The target is Lysozyme inhibitor LprI-like N-terminal domain-containing protein, from Pseudomonas.

Target sequence: MQTIKPFLLATALCSLSLGANAADEAYSATYGSCMDASQGVTAKMLDCIAAETKLQDARLNREYQAAMQAQKAWQPQLRAVQRHWIKYRDADCAFVGSLTGGSIDSLNRASCYLEKTAQRADELARLGPQDR

Starting minibinder sequence: DEIVKIVKKIVKVIRKAAKKPNTEKIRKKTAKKLKKLGKKLKKVNPKAGKRFLKNIDDLVKMPRHISRRFLRMLLRYLFGVPKEVVDKVFAGE

A model of the two together, with the target as the first chain:
């Protein structure tokens, strides 16, 4: 009885997580519901993006540390690349968030930061342990 | 059905404009096309149409590289286009 429940629960959780966040972005289910509740109010949308960005920043840091451990021979190069990437993300997102002069600039800036952070975490994951 | 066609045309106009020089003349021409489509959208979905029309001046200034993800976010959450419609608009991409 106990062995069947853990297996079914784990399978259901994986399916629900993949289904709920199965957009190519892999954002949390909370992001989608938060954005729906925002009703197109920019300040509320920015709060939802900021909350997801916290999660993706944490994931980026975890994947960076895992990649550093997996790539010990290349740590100085990976650290240098990551420093350049951080500067690129910040500069590029500031640029795209300045192009209209309207409120959509803040959404563009915040969404750019979230998207690049999540994508970089995926890239670093591929440098980490192969059997995770 | 009709809302999917209108939104597909909106996306097509935005993407075509993004490939052109970002001049005032091109932005004005794009805005005229988007205003016509926004009025059609307003007839079939007043909430989405009103929100879309408010944002046209910003949309025509967007950078040349508008990601699919950002465009989906705008349609779904800023304009309030129903999720089913947005999914159908980008089906096959």
């Amino acid at each position: 009885m106990q062995t069947i429940k853990p297996f079914l629960l784990a399978t259901a959780l994986c399916s629900l997580s993949l289904g709920a966040n199965a957009a190519d972005e892999a954002y949390s289910a909370t992001y989608g519901s938060c954005m729906d509740a925002s009703q197109g109010v920019t300040a509320k949308m920015l709060d939802c993006i900021a909350a997801e960005t916290k999660l993706q920043d944490a994931r980026l840091n975890r994947e960076y540390q895992a990649a550093m451990q997996a790539q010990k021979a290349w740590q100085p190069q990976l650290r240098a690349v990551q420093r350049h990437w951080i500067k690129y993300r910040d500069a590029d997102c500031a640029f795209v968030g300045s192009l209209t002069g309207g409120s959509i600039d803040s959404l563009n800036r915040a969404s750019c930061y979230l998207e690049k952070t999540a994508q970089r975490a995926d890239e670093l994951a591929r440098l980490g342990p192969q059997d995770r | 059905d009709e809302i999917v066609k209108i939104v597909k045309k909106i996306v097509k106009v935005i993407r075509k404009a993004a490939k052109k020089p970002n001049t005032e003349k091109i932005r004005k021409k794009t805005a005229k096309k988007l205003k016509k489509l926004g009025k059609k959208l307003k007839k079939v979905n007043p909430k989405a149409g009103k929100r879309f029309l408010k944002n046209i001046d910003d949309l025509v200034k967007m950078p040349r590289h508008i990601s699919r993800r950002f465009l989906r976010m705008l349609l779904r959450y800023l304009f309030g286009v129903p999720k089913e419609v947005v999914d159908k608009v980008f089906a096959g991409e």

Every structure and binding outcome here comes from computation rather than measurement.

## Trial 1: Positions 70 and 73

What's the verdict on Phe70Gln and Met73Phe, both in the binder's fourth helix?

Prediction: Neutral, with binding about the same.

Gln70 trades the ring's contacts with target Leu107, Asn108 and Ser111 for hydrogen bonds to the latter two. Phe73 stays against target Met35 and also reaches Met45, Ile49 and Ser111. A gain at one position could be masking a loss at the other. The starting design remains the current lead, which each trial builds on and is compared with.

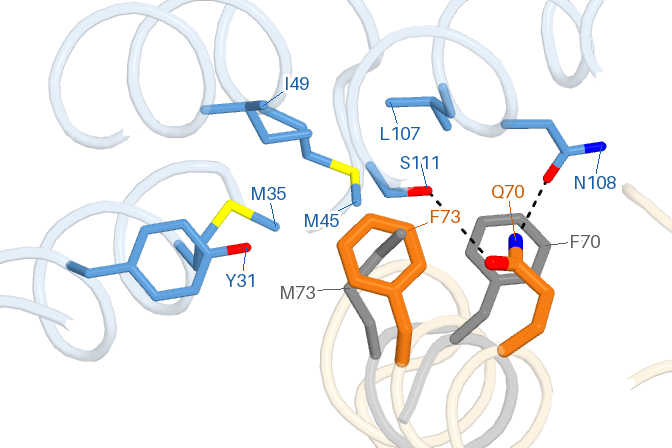
Phe70Gln and Met73Phe, with old side chains gray and new ones orange, near target Met35, Met45, Asn108 and Ser111 in blue. These views use one predicted model apiece and draw its polar contacts as dashes; the text counts only contacts that most of the models share.

## Trial 2: Positions 69 and 76

Which way does affinity move with Arg69Gln and Arg76Tyr in helix 4?

Prediction: Downward, so the current lead stays.

The arginines' salt bridges to target Glu115 and Asp36 disappear. Gln69 hydrogen-bonds to target Glu25 and Tyr27, and Tyr76 to target Asp36, but these neutral partners apparently cannot replace both charges on such an acidic surface.

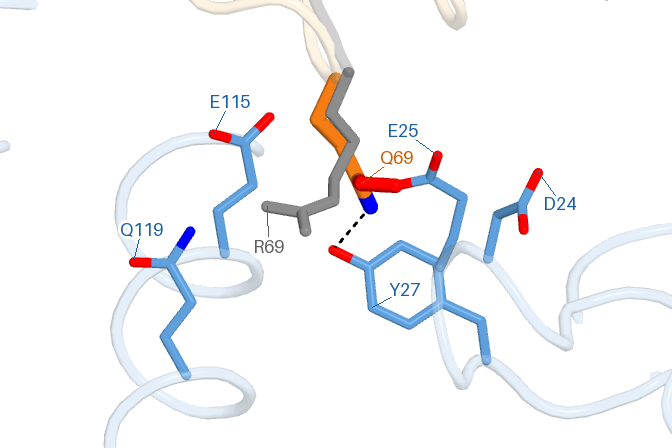
Arg69Gln beside target Glu25, Tyr27 and Glu115.

## Trial 3: Positions 74 and 78

How does binding shift, if at all, with Leu74Arg and Leu78Phe in helix 4?

Prediction: It shifts downward, and neither is kept.

Arg74 retains the contact with target Ile104 and adds a hydrogen bond to Asn108. Phe78 still meets target Met45 but exchanges Leu107 for Ile104. This hydrophobic patch may suit leucine better than a charged group or a rigid ring.

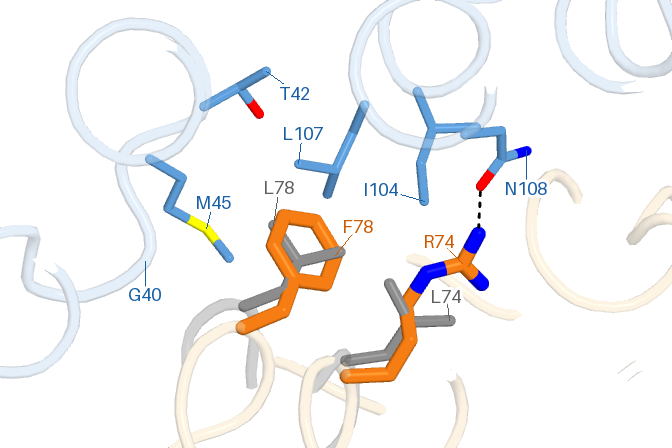
Leu74Arg and Leu78Phe near target Met45, Ile104, Leu107 and Asn108.

## Trial 4: Positions 70 and 77

What's the verdict on Phe70Asp and Tyr77Ile in helix 4?

Prediction: Unfavourable, with far weaker binding. The pair is dropped.

In the current lead, Phe70 rests against target Leu107, Asn108 and Ser111, while Tyr77 lies over target Met35 and Asp36. Removing both rings plausibly costs much of that packing, but the variant cannot be placed reliably, so its contacts are unknown.

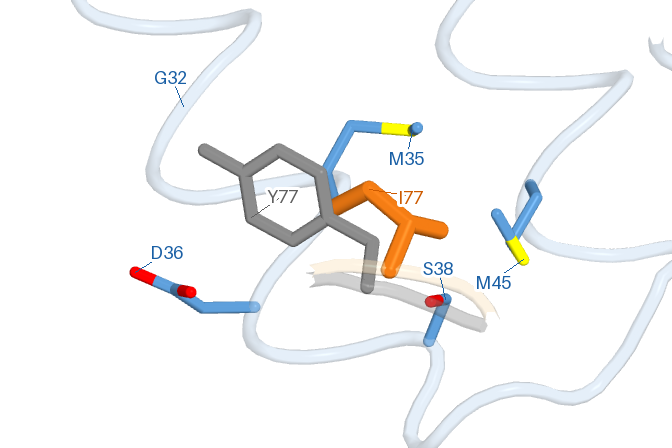
Tyr77Ile, overlaid on the current lead's pose, near target Met35 and Asp36.

## Trial 5: Positions 69 and 76

Which direction does affinity take with Arg69Glu and Arg76Lys?

Prediction: It stays roughly put, and the current lead stands.

Glu69 still touches target Glu115 without the salt bridge, suggesting that bridge is dispensable. Lys76 pairs with target Asp24 instead of Asp36, which binder Lys83 picks up. Unlike in trial 2, target Asp36 keeps a positive partner, perhaps explaining the difference.

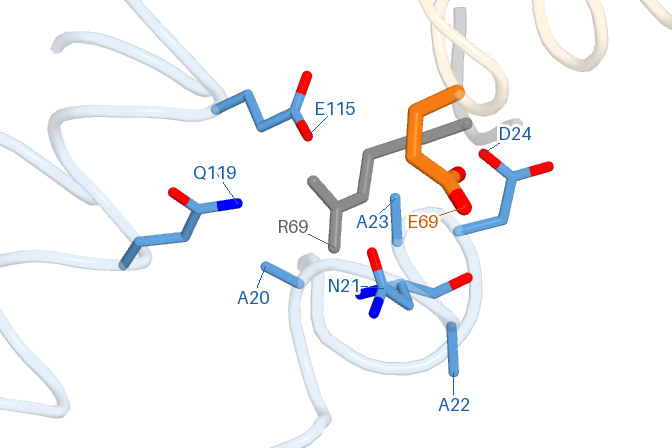
Arg69Glu near target Asp24 and Glu115.

## Trial 6: Positions 51 and 74

Does binding shift with Arg51Leu in helix 3 and Leu74Ile in helix 4?

Prediction: It shifts downward, so both are set aside.

Arg51 hydrogen-bonds to the backbone of target Gln39, and Leu74 touches target Ile104. Neither replacement holds a consistent contact. Leucine's side chain cannot donate a hydrogen bond, and isoleucine branches closer to the backbone than leucine does, so either change could contribute.

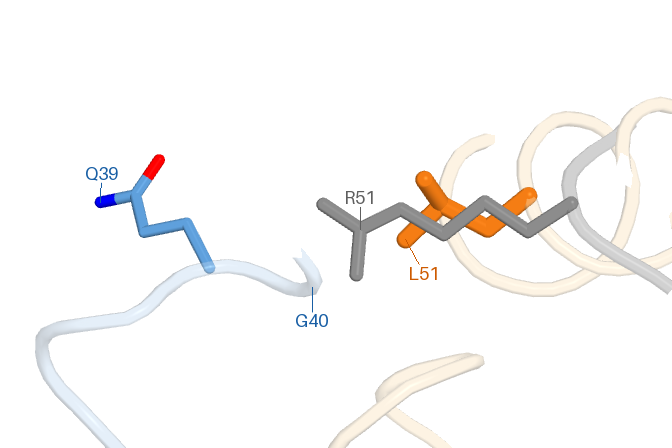
Arg51Leu beside target Gln39 and Gly40.

## Trial 7: Positions 68 and 69

What's the verdict on Arg68Asn and Arg69Met, at the start of helix 4?

Prediction: Neutral. Binding is essentially unchanged, and neither is adopted.

Asn68 gives up the salt bridge to target Asp24. Met69 loses the bridge to target Glu115 but lies against that residue and Tyr27. Neither positive charge seems essential.

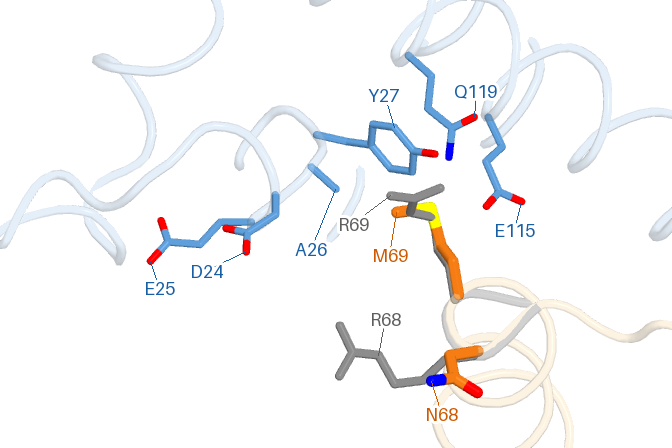
Arg68Asn and Arg69Met near target Asp24, Tyr27 and Glu115.

## Trial 8: Positions 70 and 77

Where does affinity go with Phe70Ala and Tyr77Lys?

Prediction: Steeply downward, leaving the current lead in place.

Alanine is too small to cover the Phe70 site by target Leu107 and Ser111, and lysine brings a charge where Tyr77 meets target Met35. Lost packing is a reasonable guess, though there is no trustworthy model of this complex to check it against.

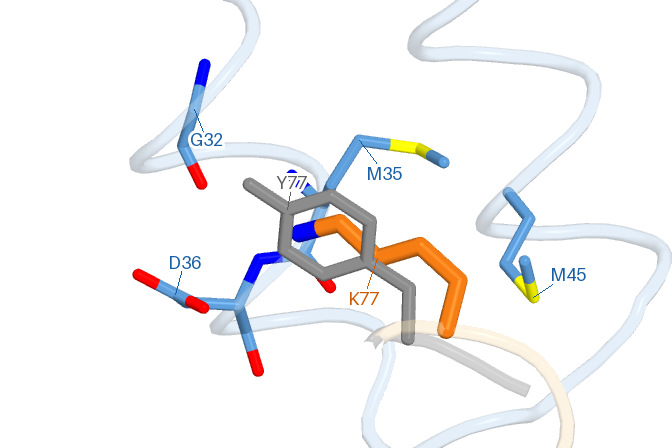
Tyr77Lys, overlaid on the current lead's pose, near target Met35, Asp36 and Met45.

## Trial 9: Positions 61 and 69

How does binding respond to Lys61Leu in helix 3 and Arg69Lys in helix 4?

Prediction: It hardly shifts, so the current lead stays.

Leu61 still touches target Thr100 but loses the hydrogen bond to its backbone. Lys69 remains against target Glu115 without a salt bridge. Simple contact may be enough at both sites.

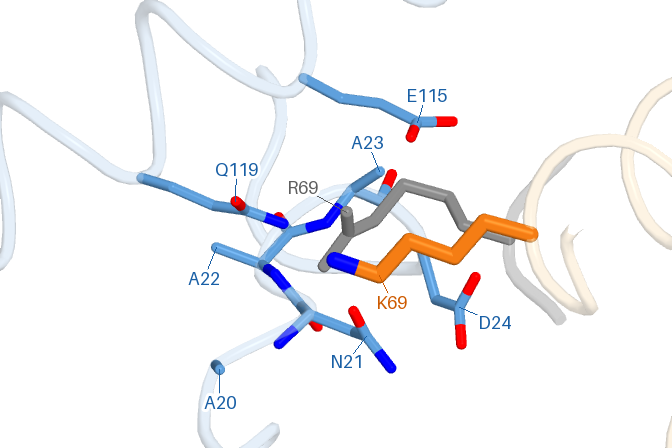
Arg69Lys near target Asp24 and Glu115.

## Trial 10: Positions 66 and 70

What's the verdict on Phe70Tyr, together with Ile66Leu in the loop before helix 4?

Prediction: Favourable. Binding improves, and this variant becomes the current lead.

Tyr70 keeps contact with target Asn108 and Ser111, leaves Leu107 and gains a hydrogen bond to Asn108. Binder residue 66 has no lasting target contact in either form. The new bond is a plausible explanation, but an indirect effect of Leu66 cannot be excluded.

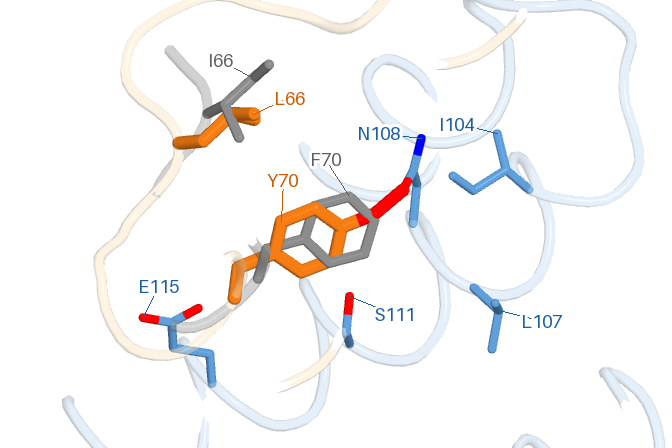
Ile66Leu and Phe70Tyr with target Leu107, Asn108 and Ser111.

## Trial 11: Positions 47 and 51

Which way does affinity move with Lys47His and Arg51Thr in helix 3?

Prediction: Downward, and the pair is discarded.

Lys47 grazes target Gln39, while Arg51 lies against it and hydrogen-bonds to its backbone. Both replacements lose touch with the target. As in trial 6, reaching this target loop may take a long hydrogen-bond donor.

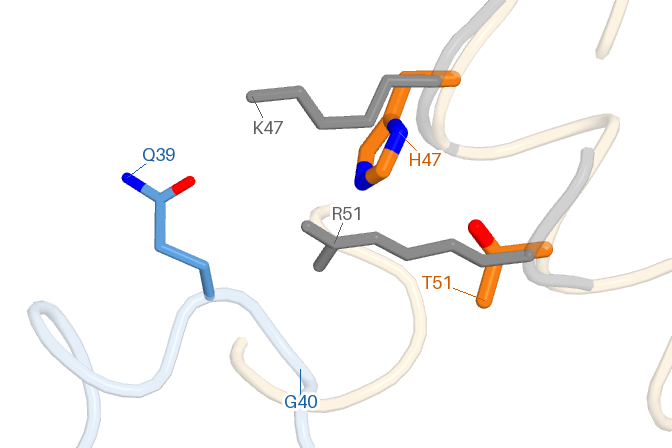
Lys47His and Arg51Thr near target Gln39 and Gly40.

## Trial 12: Positions 63 and 77

How does binding shift, if at all, with Pro63Lys in the binder's loop and Tyr77Gln in helix 4?

Prediction: It shifts far downward. Neither is kept.

Pro63 sits against target Leu99, which Lys63 only brushes. Gln77 keeps tyrosine's contact with target Met35, adds Met45, and hydrogen-bonds to Asp36 and, backbone to backbone, Gly40. These contacts don't explain so large a drop, though proline's rigidity or tyrosine's broad ring may matter.

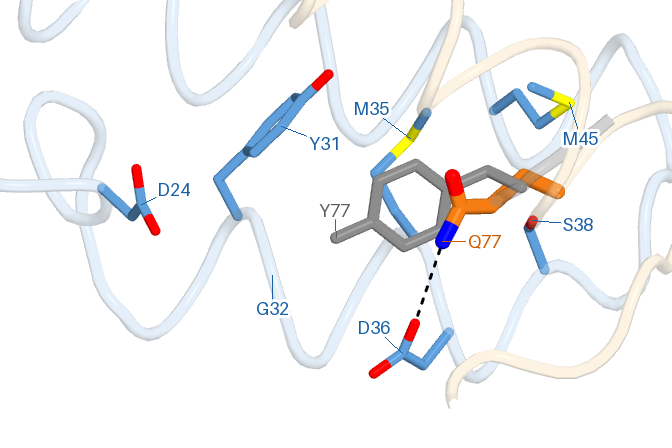
Tyr77Gln among target Met35, Asp36 and Met45.

## Trial 13: Positions 62 and 70

What's the verdict on Met62Ala in the binder's loop and Tyr70Gln in helix 4?

Prediction: Unfavourable, with weaker binding. The current lead holds.

Binder residue 62 only skims the target before and after. Gln70 loses tyrosine's hydrogen bond to target Asn108 and makes just glancing contacts. Glutamine does form hydrogen bonds here in trial 1, so its fit appears to depend on its neighbours.

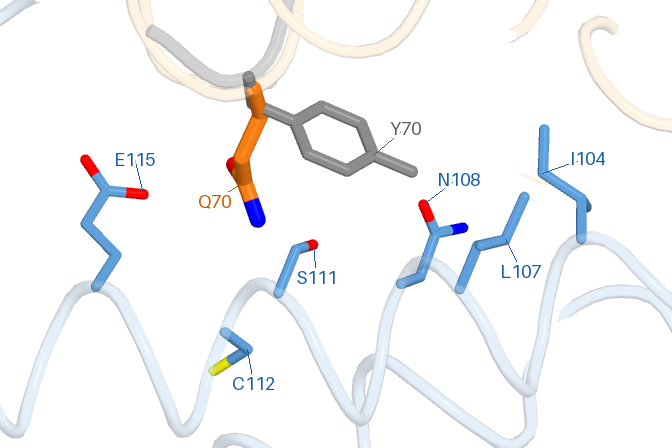
Tyr70Gln near target Asn108, Ser111, Cys112 and Glu115.

## Trial 14: Positions 58 and 77

Which direction does affinity take with Asp58Asn in helix 3 and Tyr77Ile in helix 4?

Prediction: Downward, so neither carries forward.

Asn58 preserves the contacts with target Thr100 and Ile104. Ile77 keeps target Met35 but exchanges Asp36 for Met45, and binder Arg51 loses its bond to target Gln39. The missing ring may be responsible, although its effect is not isolated.

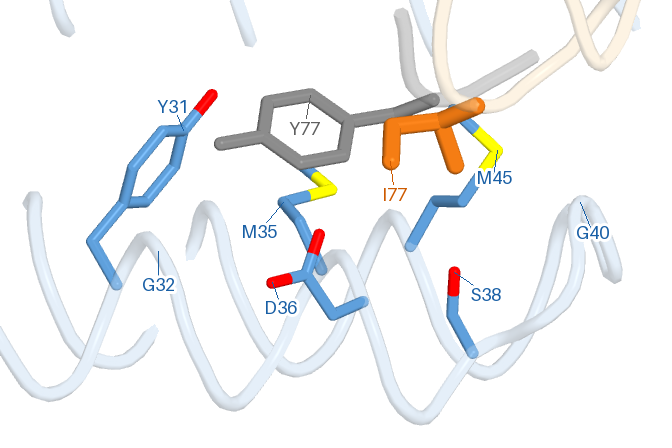
Tyr77Ile beside target Met35, Asp36 and Met45.

## Trial 15: Positions 65 and 70

Does binding shift with His65Ala in the binder's loop and Tyr70Asn in helix 4?

Prediction: It shifts upward, and both substitutions join the current lead.

His65 has no stable target contact, whereas Ala65 nestles against target Asn108. Asn70 gives up the ring's packing but hydrogen-bonds to target Ser111 as well as Asn108. Binder Met62 gains contact with target Leu99 and Asn108, and binder Leu74 with target Ile104, though binder Pro63 leaves target Leu99. Together, the smaller side chains may let this region settle closer.

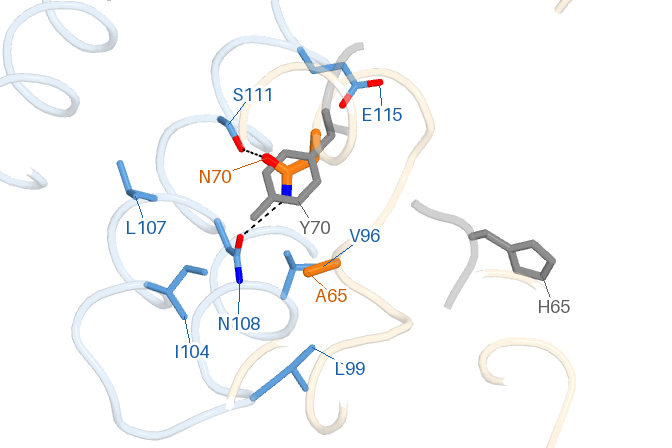
His65Ala and Tyr70Asn near target Leu99, Ile104, Asn108 and Ser111.

## Trial 16: Positions 62 and 78

What's the verdict on Met62Ser in the binder's loop and Leu78Met in helix 4?

Prediction: Unfavourable, with much weaker binding. Both are dropped.

Met62 spans target Leu99, Thr100, Ile104 and Asn108, but serine reaches only Leu99 and Thr100. Leu78 fits among target Gly40, Met45, Ile104 and Leu107, while methionine retains just Met45. Binder Ala65 also loses target Asn108. Thinner packing probably accounts for the decline.

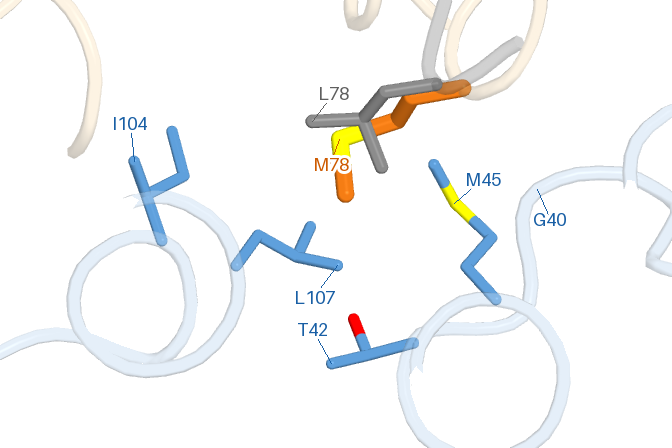
Leu78Met among target Gly40, Met45, Ile104 and Leu107.

## Trial 17: Positions 47 and 61

Where does affinity go with Lys47Arg and Lys61Gln in helix 3?

Prediction: Sharply downward, so the current lead stands.

Arg47 turns a faint contact with target Gln39 into a hydrogen bond, and Gln61 touches target Thr100 as lysine does. The cost may lie elsewhere: binder Met62 and Ala65 lose target Asn108, and binder Asn70 loses its bond to target Ser111.

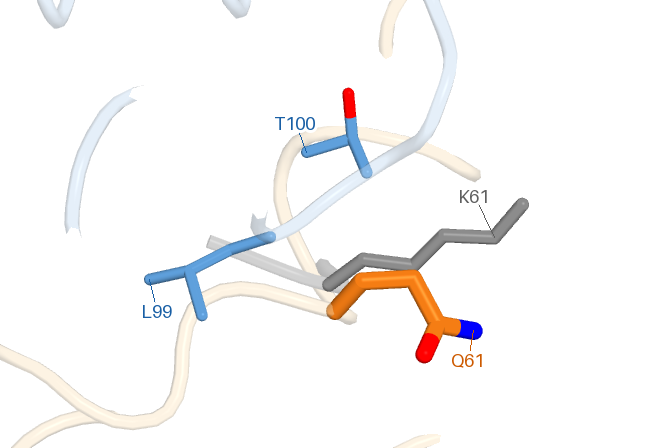
Lys61Gln beside target Leu99 and Thr100.

## Trial 18: Positions 62 and 73

How does binding respond to Met62Leu in the binder's loop and Met73Leu in helix 4?

Prediction: It shifts far downward, and neither is adopted.

Of methionine's partners, Leu62 keeps only target Thr100, and binder Ala65 again loses target Asn108. Leu73 extends from target Met35 to Met45 and Ile49, and binder Arg64 gains a salt bridge to target Asp92. Those additions apparently cannot offset the loop's losses.

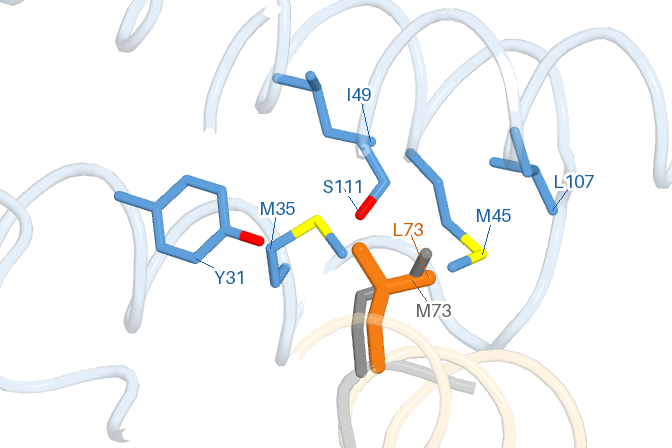
Met73Leu near target Met35, Met45 and Ile49.

## Trial 19: Positions 74 and 83

What's the verdict on Leu74Val in helix 4 and Lys83Phe in helix 5?

Prediction: Unfavourable, with far weaker binding. Neither is kept.

Val74 loses leucine's contact with target Ile104, perhaps because it is shorter. Binder residue 83 has no steady partner either way. Binder Ala65 parts from target Asn108, and binder Arg72 loses a salt bridge to target Asp24, so the cost may be spread across the interface.

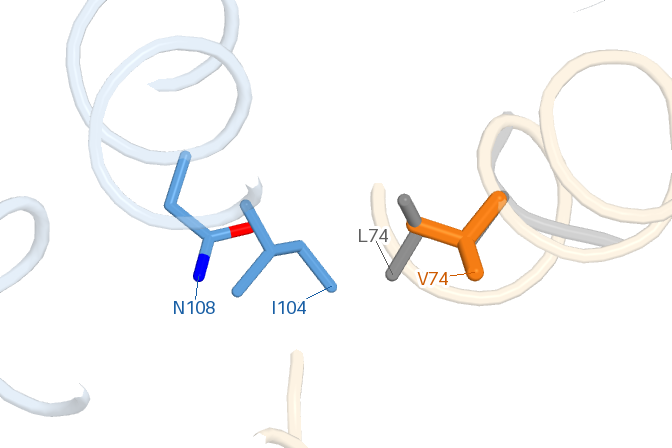
Leu74Val near target Ile104 and Asn108.

## The resulting design

The best design comes from trial 15 and carries His65Ala, Ile66Leu and Phe70Asn relative to the start. It is predicted to bind far better than the starting design, with a confidently modelled interface.

Final sequence: DEIVKIVKKIVKVIRKAAKKPNTEKIRKKTAKKLKKLGKKLKKVNPKAGKRFLKNIDDLVKMPRALSRRNLRMLLRYLFGVPKEVVDKVFAGE

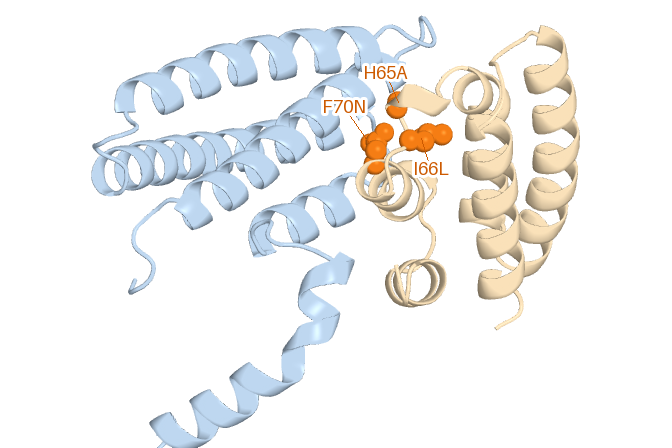
The final complex, with the target pale blue, the binder pale orange and the His65Ala, Ile66Leu and Phe70Asn side chains as orange spheres.

## What this target wants

Because substitutions come in pairs, preferences at single positions are inferences. The predictions favour a hydrophobic face on binder helix 4: Leu74 and Leu78 against the target patch formed by Met45, Ile104 and Leu107, with Met73 and Tyr77 over target Met35.

Around target Asn108, they favour a long, flexible Met62 in the binder, plus a small Ala65 paired with Asn70, whose short amide bonds to target Asn108 and Ser111. Farther out, they favour binder Arg51 reaching the backbone of target Gln39, and a positive partner such as Arg76 for target Asp36. Binder positions 68 and 69 appear tolerant.

The predictions argue against replacing the binder's Tyr77 ring, shortening Arg51 or Met62, or loosening the loop's hold on target Asn108. They also discourage seemingly conservative swaps in the binder: leucine at 62, isoleucine or valine at 74, and methionine or phenylalanine at 78. At these positions, shape appears to matter as well as hydrophobicity.